The target, a DUF2513 domain-containing protein from Enterobacteriaceae: MKIDYDYLKEVLSTFLTSDKPYITIRDLGFYEKNQEDLSKLIFHLTLLVDQGIIRDRELKYSSFEDITGIYFSGDGILHGGECDIVLTSEGHDFAMALSQNPILERIKKDFSEAPMAAAKQIATKLFAKILHDKLGLE

The starting binder, a nanobody: EVQLVESGGGLVQAGGSLRLSCAASGFTLSYYPMGWYRQAPGKQRVVVASITPGYIPYYPDSVKGRFTISRDNAKNTVYLQMNSLKPEDTAVYYCAKVDSLDSDSAHWGQGTQVTVSS

Structure prediction before any mutation:
Amino acid sequence: MKIDYDYLKEVLSTFLTSDKPYITIRDLGFYEKNQEDLSKLIFHLTLLVDQGIIRDRELKYSSFEDITGIYFSGDGILHGGECDIVLTSEGHDFAMALSQNPILERIKKDFSEAPMAAAKQIATKLFAKILHDKLGLE
Amino acid sequence: EVQLVESGGGLVQAGGSLRLSCAASGFTLSYYPMGWYRQAPGKQRVVVASITPGYIPYYPDSVKGRFTISRDNAKNTVYLQMNSLKPEDTAVYYCAKVDSLDSDSAHWGQGTQVTVSS
Repeated sequence: MKIDYDYLKEVLSTFLTSDKPYITIRDLGFYEKNQEDLSKLIFHLTLLVDQGIIRDRELKYSSFEDITGIYFSGDGILHGGECDIVLTSEGHDFAMALSQNPILERIKKDFSEAPMAAAKQIATKLFAKILHDKLGLE
Repeated sequence: EVQLVESGGGLVQAGGSLRLSCAASGFTLSYYPMGWYRQAPGKQRVVVASITPGYIPYYPDSVKGRFTISRDNAKNTVYLQMNSLKPEDTAVYYCAKVDSLDSDSAHWGQGTQVTVSS
């Protein structure tokens, strides 16, 4: 499955628009998704955990299952418990970067085949510049 | 209520150093971009440093290499280390919280005076 940066923007916007400092998989529609949509969500959440973009609220765990509450039981059935998930400091940078259309389009055009770590680094660097330029115009 | 309290200003000779601090309260610092601005008498307020939630700084050429912004999200504090100070750096320095990138809204502190004598 290829990385879908439009989908990542949508997932990360759920964190940015939340009234709470955290979300759960319920806020991502986990319990309402069909098998195909669940596979897409899990793939992208795995990337977000791997890249240190999301963590558990207590900053205690590093495993996908402990952070998200999503796991396979011994019967091969997918389960989801509601764990409190937060953006990390790097996660806020990446989420804010992807919320900027020029950055999102640059990543989709020039970094669609790159490792996500490279796309994250470029997106957050461009975000820092755009932030400064916006502050300077005011 | 969002509050930003700057400290660490004062009188210093040219070539000297100062470290400014900005204590934040009423919000979680780690969610927001932060900046330092300065305003000399009779001039417009200008940005001299900005920093992302993820600790990535940016500087204008006028202070690059001399000024360093940093943040300690755990302590809800932002810093500005100012080295190789020049008389032209004399201004009131303000800490700012960026509320949203989609709006011009920001919260400001009361400022701290920095005076650099020749």

The site lies mainly on two helical stretches of the target, one bearing His92, Asp93 and Met96, the other running from Thr124 to Gly136. The nanobody meets it with all three CDR loops and part of its framework. Numbering is sequential along each chain and follows no antibody scheme. Every structure and outcome here is computed, and none is measured.

## Positions 30 and 53

Problem: With threonine in place of Ser30 and histidine in place of Pro53, does the nanobody bind better?

Solution: No, predicted binding declines. Ser30 in CDR1 has no steady partner, while Pro53 in CDR2 rests against target His92 and Met96. The variant cannot be placed reliably; losing the proline is the likelier cause, though neither replacement is isolated. The start remains the current lead.

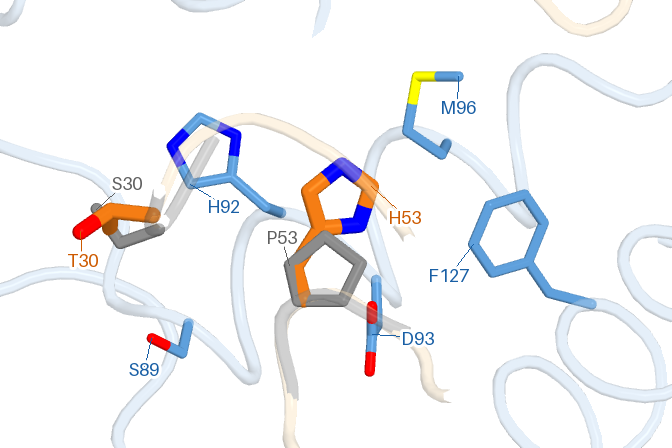
Histidine in place of Pro53 and threonine in place of Ser30 near target His92 and Met96, with old side chains gray, new ones orange and target residues blue. The close-ups each come from a single predicted structure, whose polar contacts are dashed; the text follows the consensus of the predictions, so the two can differ.

## Position 54

Problem: With arginine in place of Gly54, is the complex more or less stable?

Solution: Far less stable, by prediction. This CDR2 glycine hydrogen-bonds through its backbone to target Asp93. Arginine might seem a natural partner for aspartate, but no dependable pose emerges, suggesting the loop cannot accommodate its bulk.

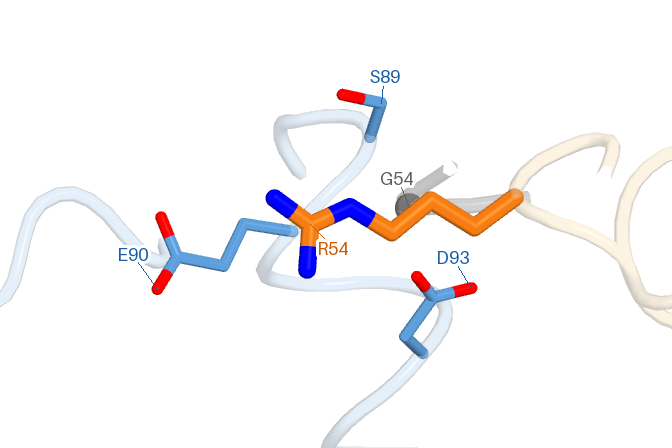
Arginine in place of Gly54, near target Ser89, Glu90 and Asp93.

## Positions 58 and 101

Problem: Would arginine in place of Tyr58 and aspartate in place of Leu101 improve the binder?

Solution: Probably not; it looks far worse. Tyr58 in CDR2 covers target Ala128, Lys129 and His132, while Leu101 in CDR3 meets target Phe127. The new pose is uncertain, but both replacements bring charge to packed surfaces, where shedding water may be costly.

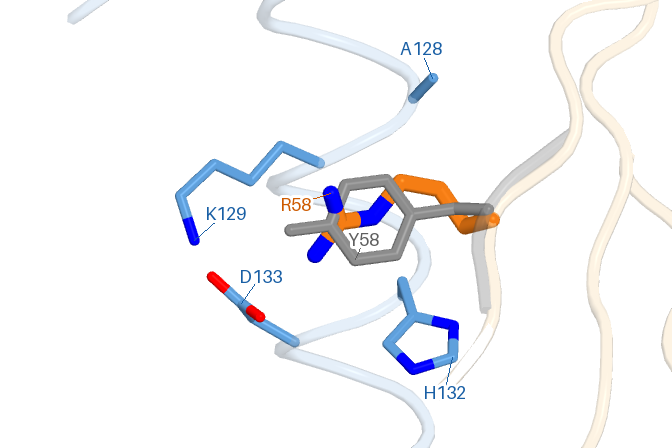
Arginine in place of Tyr58, overlaid on the earlier pose near target Ala128, Lys129 and His132.

## Positions 52 and 58

Problem: What's the verdict on histidine in place of both Thr52 and Tyr58?

Solution: Unfavourable, with much weaker predicted binding. Thr52 in CDR2 bridges the helices, hydrogen-bonding to target Asp93 and nestling against Phe127 and Ala128. A ring may not fit there, but with two replacements and no trustworthy pose, blame stays unassigned.

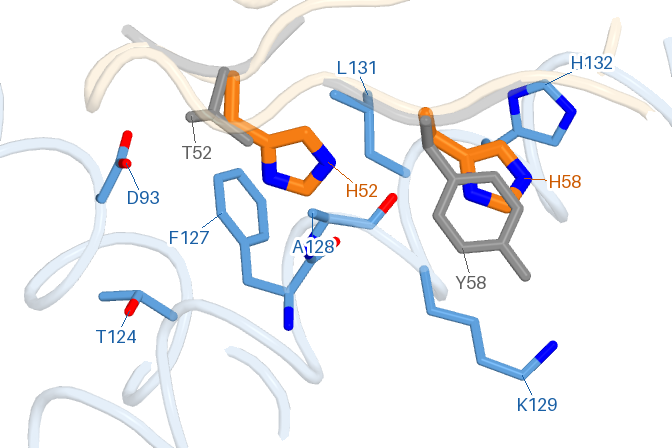
Histidine in place of Thr52 and Tyr58, overlaid on the earlier pose near target Asp93, Phe127 and His132.

## Position 52

Problem: Would a variant with leucine in place of Thr52 beat the current lead?

Solution: Probably not; it is predicted to fall far short, with no settled pose. Leucine is larger and lacks a hydroxyl to offer target Asp93, so size, hydrogen bonding or both seem to matter.

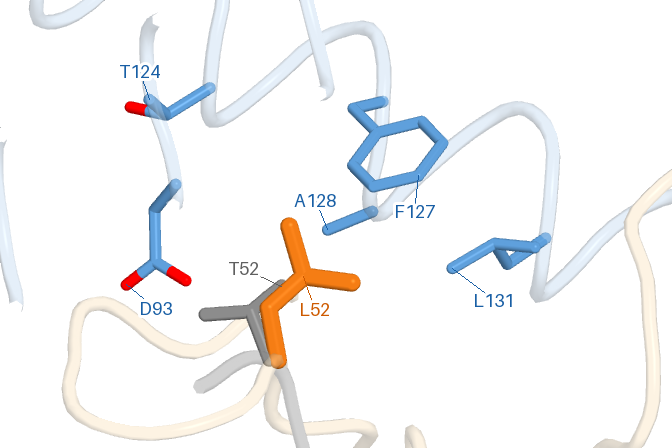
Leucine in place of Thr52, near target Asp93, Phe127 and Ala128.

## Positions 55 and 104

Problem: Do glycine in place of Tyr55 and glutamate in place of Asp104 improve binding?

Solution: Yes, predicted binding improves, and both enter the current lead. In CDR2, Tyr55 only grazes target Ser89 and Asp93, and glycine still brushes Asp93. In CDR3, Asp104 lies against target Glu138, whereas glutamate skims Lys134 and Glu138. Binder Leu101 also gains packing against target Lys134. That gain, or an easier CDR2 turn, may help; the replacements cannot be credited separately.

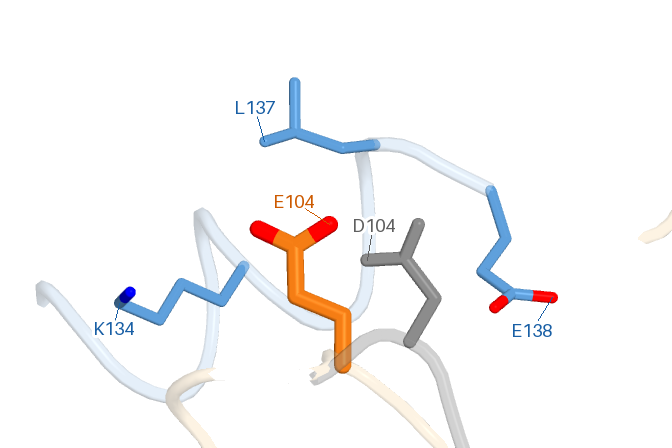
Glutamate in place of Asp104, near target Lys134 and Glu138.

## Position 106

Problem: Does leucine in place of Ala106 make the complex more or less stable?

Solution: More stable, as modelled, so this variant becomes the current lead. The CDR3 alanine makes no lasting contact, while leucine just reaches target Leu135. It may extend the hydrophobic patch, although so light a touch is a thin explanation.

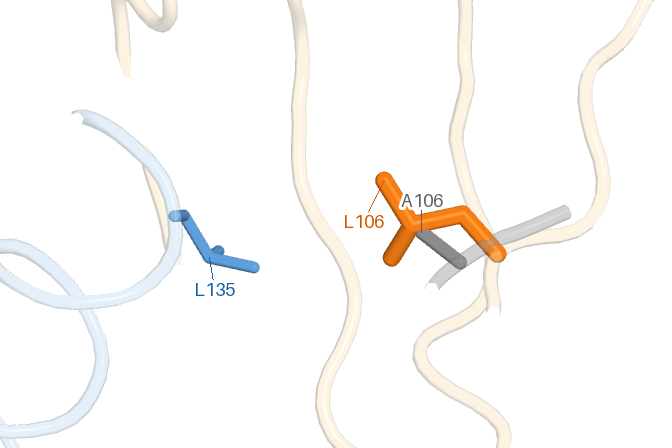
Leucine in place of Ala106, near target Leu135.

## Positions 53 and 58

Problem: Would tyrosine in place of Pro53 and aspartate in place of Tyr58 make a better binder?

Solution: Probably not; it looks about unchanged, and neither is kept. Tyr53 retains target His92, trades Met96 for Phe127 and adds a backbone hydrogen bond to Asp93. Asp58 gives up target Ala128 and Lys129 but keeps His132, adding a backbone hydrogen bond there. Binder Tyr31 and Pro33 lose target His92 and Met96 respectively, while binder Thr52 gains target Leu131. Gains and losses plausibly cancel.

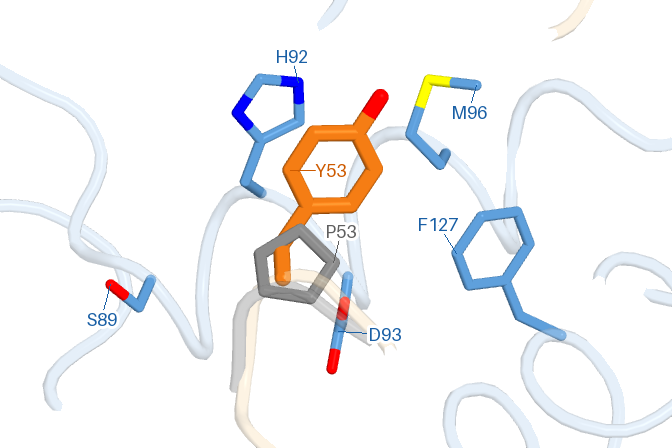
Tyrosine in place of Pro53, near target His92, Asp93, Met96 and Phe127.

## Position 57

Problem: What's the verdict on tyrosine in place of Pro57?

Solution: Unfavourable, with far weaker computed binding. Neither residue steadily touches the target, and new contacts from binder Val47 and Leu101 to target Gly136 and Gln100 do not explain the drop. Perhaps proline's rigidity holds CDR2 in shape.

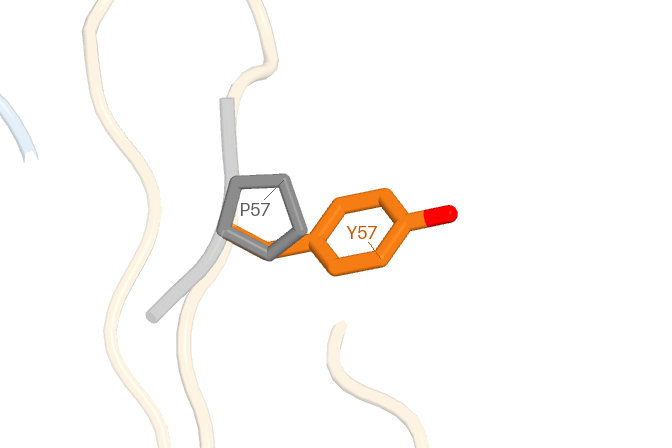
Tyrosine in place of Pro57, with no target residue close enough to draw.

## Positions 55 and 56

Problem: Would a variant with arginine in place of Gly55 and asparagine in place of Ile56 beat the current lead?

Solution: Probably not; it is expected to fall short. Arginine, like glycine, merely brushes target Asp93. Asparagine hydrogen-bonds to that aspartate but abandons isoleucine's packing against target Thr124 and Ala128, possibly a poor exchange.

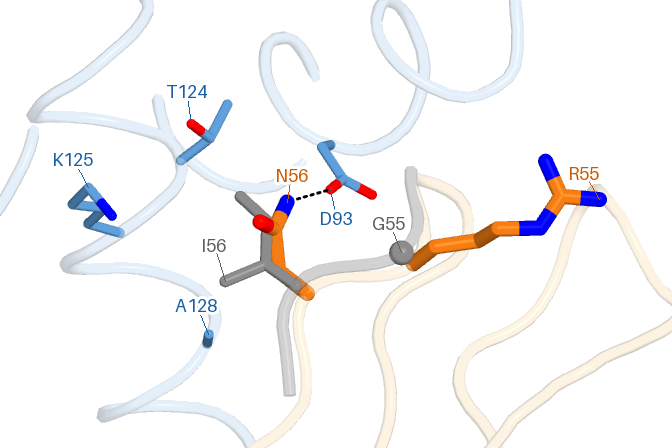
Arginine in place of Gly55 and asparagine in place of Ile56, near target Asp93, Thr124 and Ala128.

## Position 101

Problem: Compared with the current lead, does tryptophan in place of Leu101 improve binding?

Solution: No, predicted binding declines. Tryptophan keeps leucine's contacts with target Phe127, Leu131 and Lys134 and adds Gln100 and Ile130. Contacts alone do not explain the loss; the larger ring may fit awkwardly.

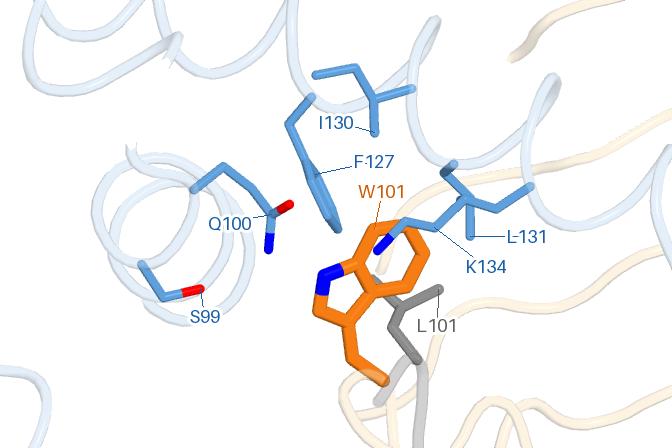
Tryptophan in place of Leu101, near target Gln100, Phe127, Ile130, Leu131 and Lys134.

## Positions 52 and 54

Problem: With asparagine in place of Thr52 and histidine in place of Gly54, is the complex more or less stable?

Solution: Much less stable in the prediction, with no reliable pose. Both original residues hydrogen-bond to target Asp93, and enlarging them may obstruct that close approach, even with polar side chains.

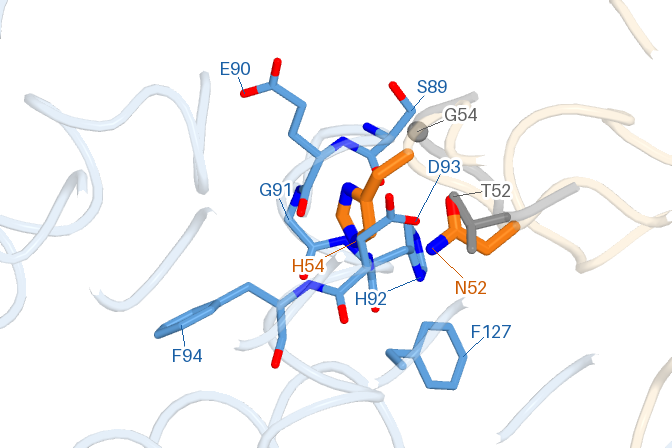
Asparagine in place of Thr52 and histidine in place of Gly54, overlaid on the earlier pose near target Asp93 and Phe127.

## Positions 52 and 58 again

Problem: Would lysine in place of Thr52 and arginine in place of Tyr58 improve the binder?

Solution: Probably not; it looks far worse. Its placement is unresolved, but lysine may crowd threonine's niche beside target Phe127, and arginine may repel target Lys129, which tyrosine lies against.

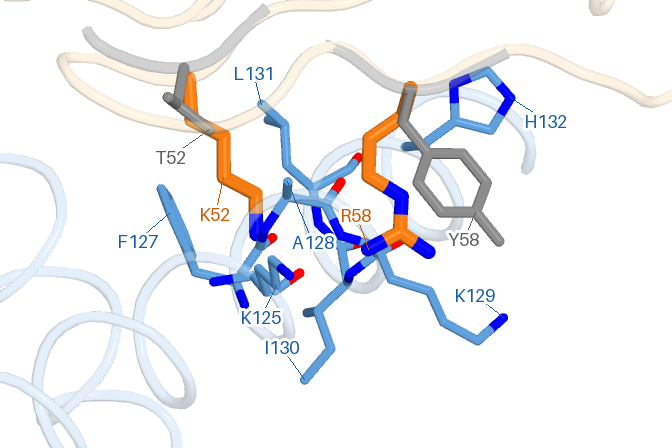
Lysine in place of Thr52 and arginine in place of Tyr58, overlaid on the earlier pose near target Phe127, Lys129 and His132.

## Position 51

Problem: What's the verdict on leucine in place of Ile51?

Solution: Neutral. Predicted binding is about the same, and the current lead stands. Either isomer only grazes target Leu131 from CDR2, and new hydrogen bonds between binder Ser30 and target Ser89 bring no evident benefit.

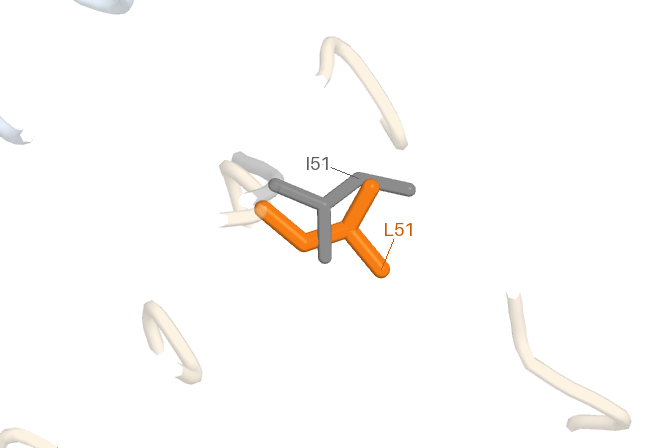
Leucine in place of Ile51, with no target residue close enough to draw.

## Positions 58 and 98

Problem: Would a variant with histidine in place of Tyr58 and phenylalanine in place of Val98 beat the current lead?

Solution: Probably not; it is predicted to fall far short. Histidine keeps tyrosine's partners, and phenylalanine in CDR3 adds target Leu131 to valine's contact with Leu135. These contacts leave the decline unexplained, though crowding is possible.

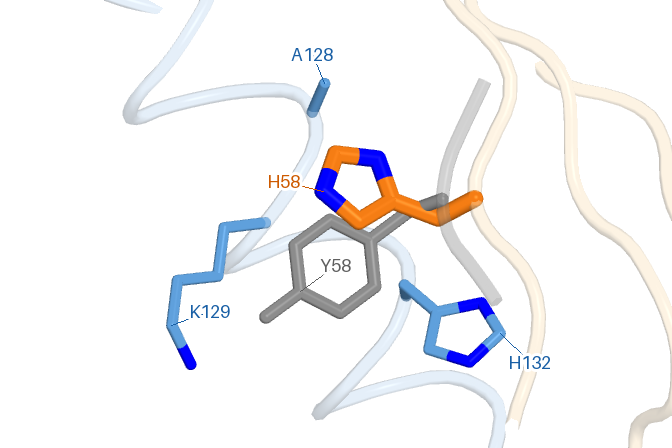
Histidine in place of Tyr58, near target Ala128, Lys129 and His132.

## Position 53

Problem: Does leucine in place of Pro53 improve binding?

Solution: No, modelled binding declines sharply. Leucine keeps target His92 and gains a backbone hydrogen bond to Asp93, but loses Met96. Binder Tyr31, Pro33 and Ile56 also lose target His92, Met96 and Thr124 respectively. Proline may position its neighbours; the Tyr53 variant suffers some of the same losses but perhaps compensates with its other new contacts.

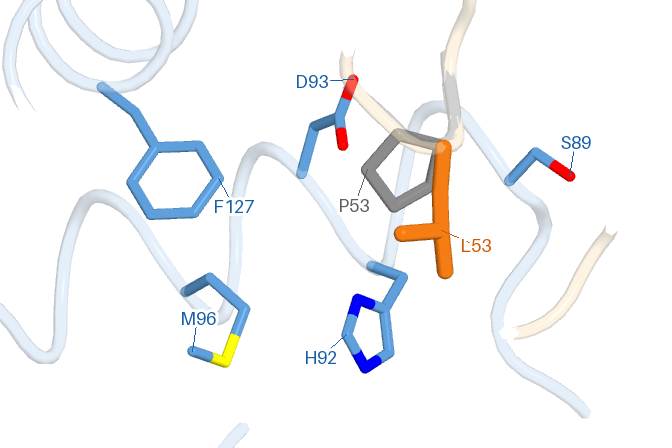
Leucine in place of Pro53, near target His92, Asp93 and Met96.

## Positions 31 and 106

Problem: With asparagine in place of Tyr31 and tryptophan in place of Leu106, is the complex more or less stable?

Solution: Far less stable, as computed, and without a convincing pose. Asparagine removes the CDR1 ring resting on target His92, while tryptophan adds bulk near target Leu135. Either could be responsible.

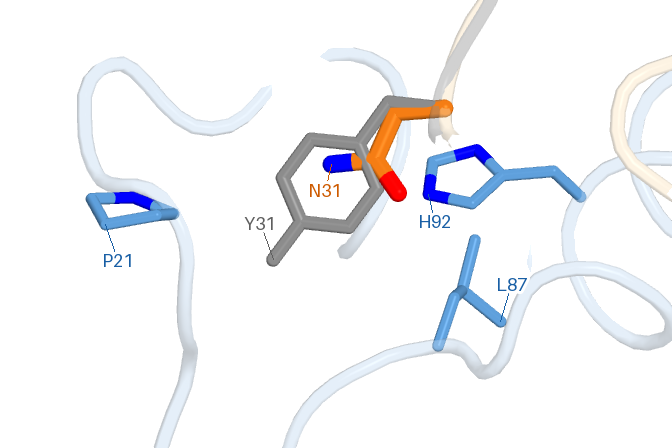
Asparagine in place of Tyr31, near target Pro21, Leu87 and His92.

## What the target wants

The best design carries glycine in place of Tyr55, glutamate in place of Asp104 and leucine in place of Ala106: EVQLVESGGGLVQAGGSLRLSCAASGFTLSYYPMGWYRQAPGKQRVVVASITPGGIPYYPDSVKGRFTISRDNAKNTVYLQMNSLKPEDTAVYYCAKVDSLDSESLHWGQGTQVTVSS

It is predicted to bind far better than the start, with moderate confidence in its modelled interface.

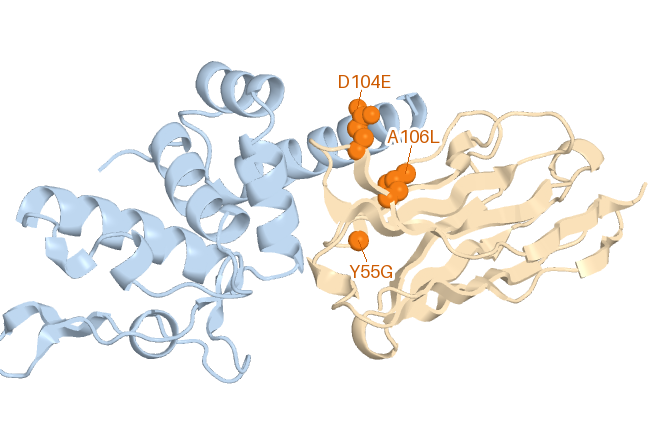
The final complex, target pale blue and binder pale orange, with side chains that differ from the start as orange spheres.

The predictions favour a compact CDR2, with binder Thr52 and Gly54 hydrogen-bonding to target Asp93 and prolines at 53 and 57. Around it they favour nonpolar packing: binder Tyr31, Pro33 and Pro53 over target His92 and Met96, and binder Ile56, Val98 and Leu101 along the other helix. Binder Tyr58 and framework Val47, Ser50 and Pro60 surround target His132, although aspartate at 58 is tolerated alongside tyrosine at 53.

The predicted gains come at the rim, from Gly55 with Glu104 and from Leu106. The predictions argue against larger residues at 52 or 54, leucine at 53, tyrosine at 57 and tryptophan at 101, and, less directly, against arginine or histidine at 58. Extra contacts alone are no sign of a better design.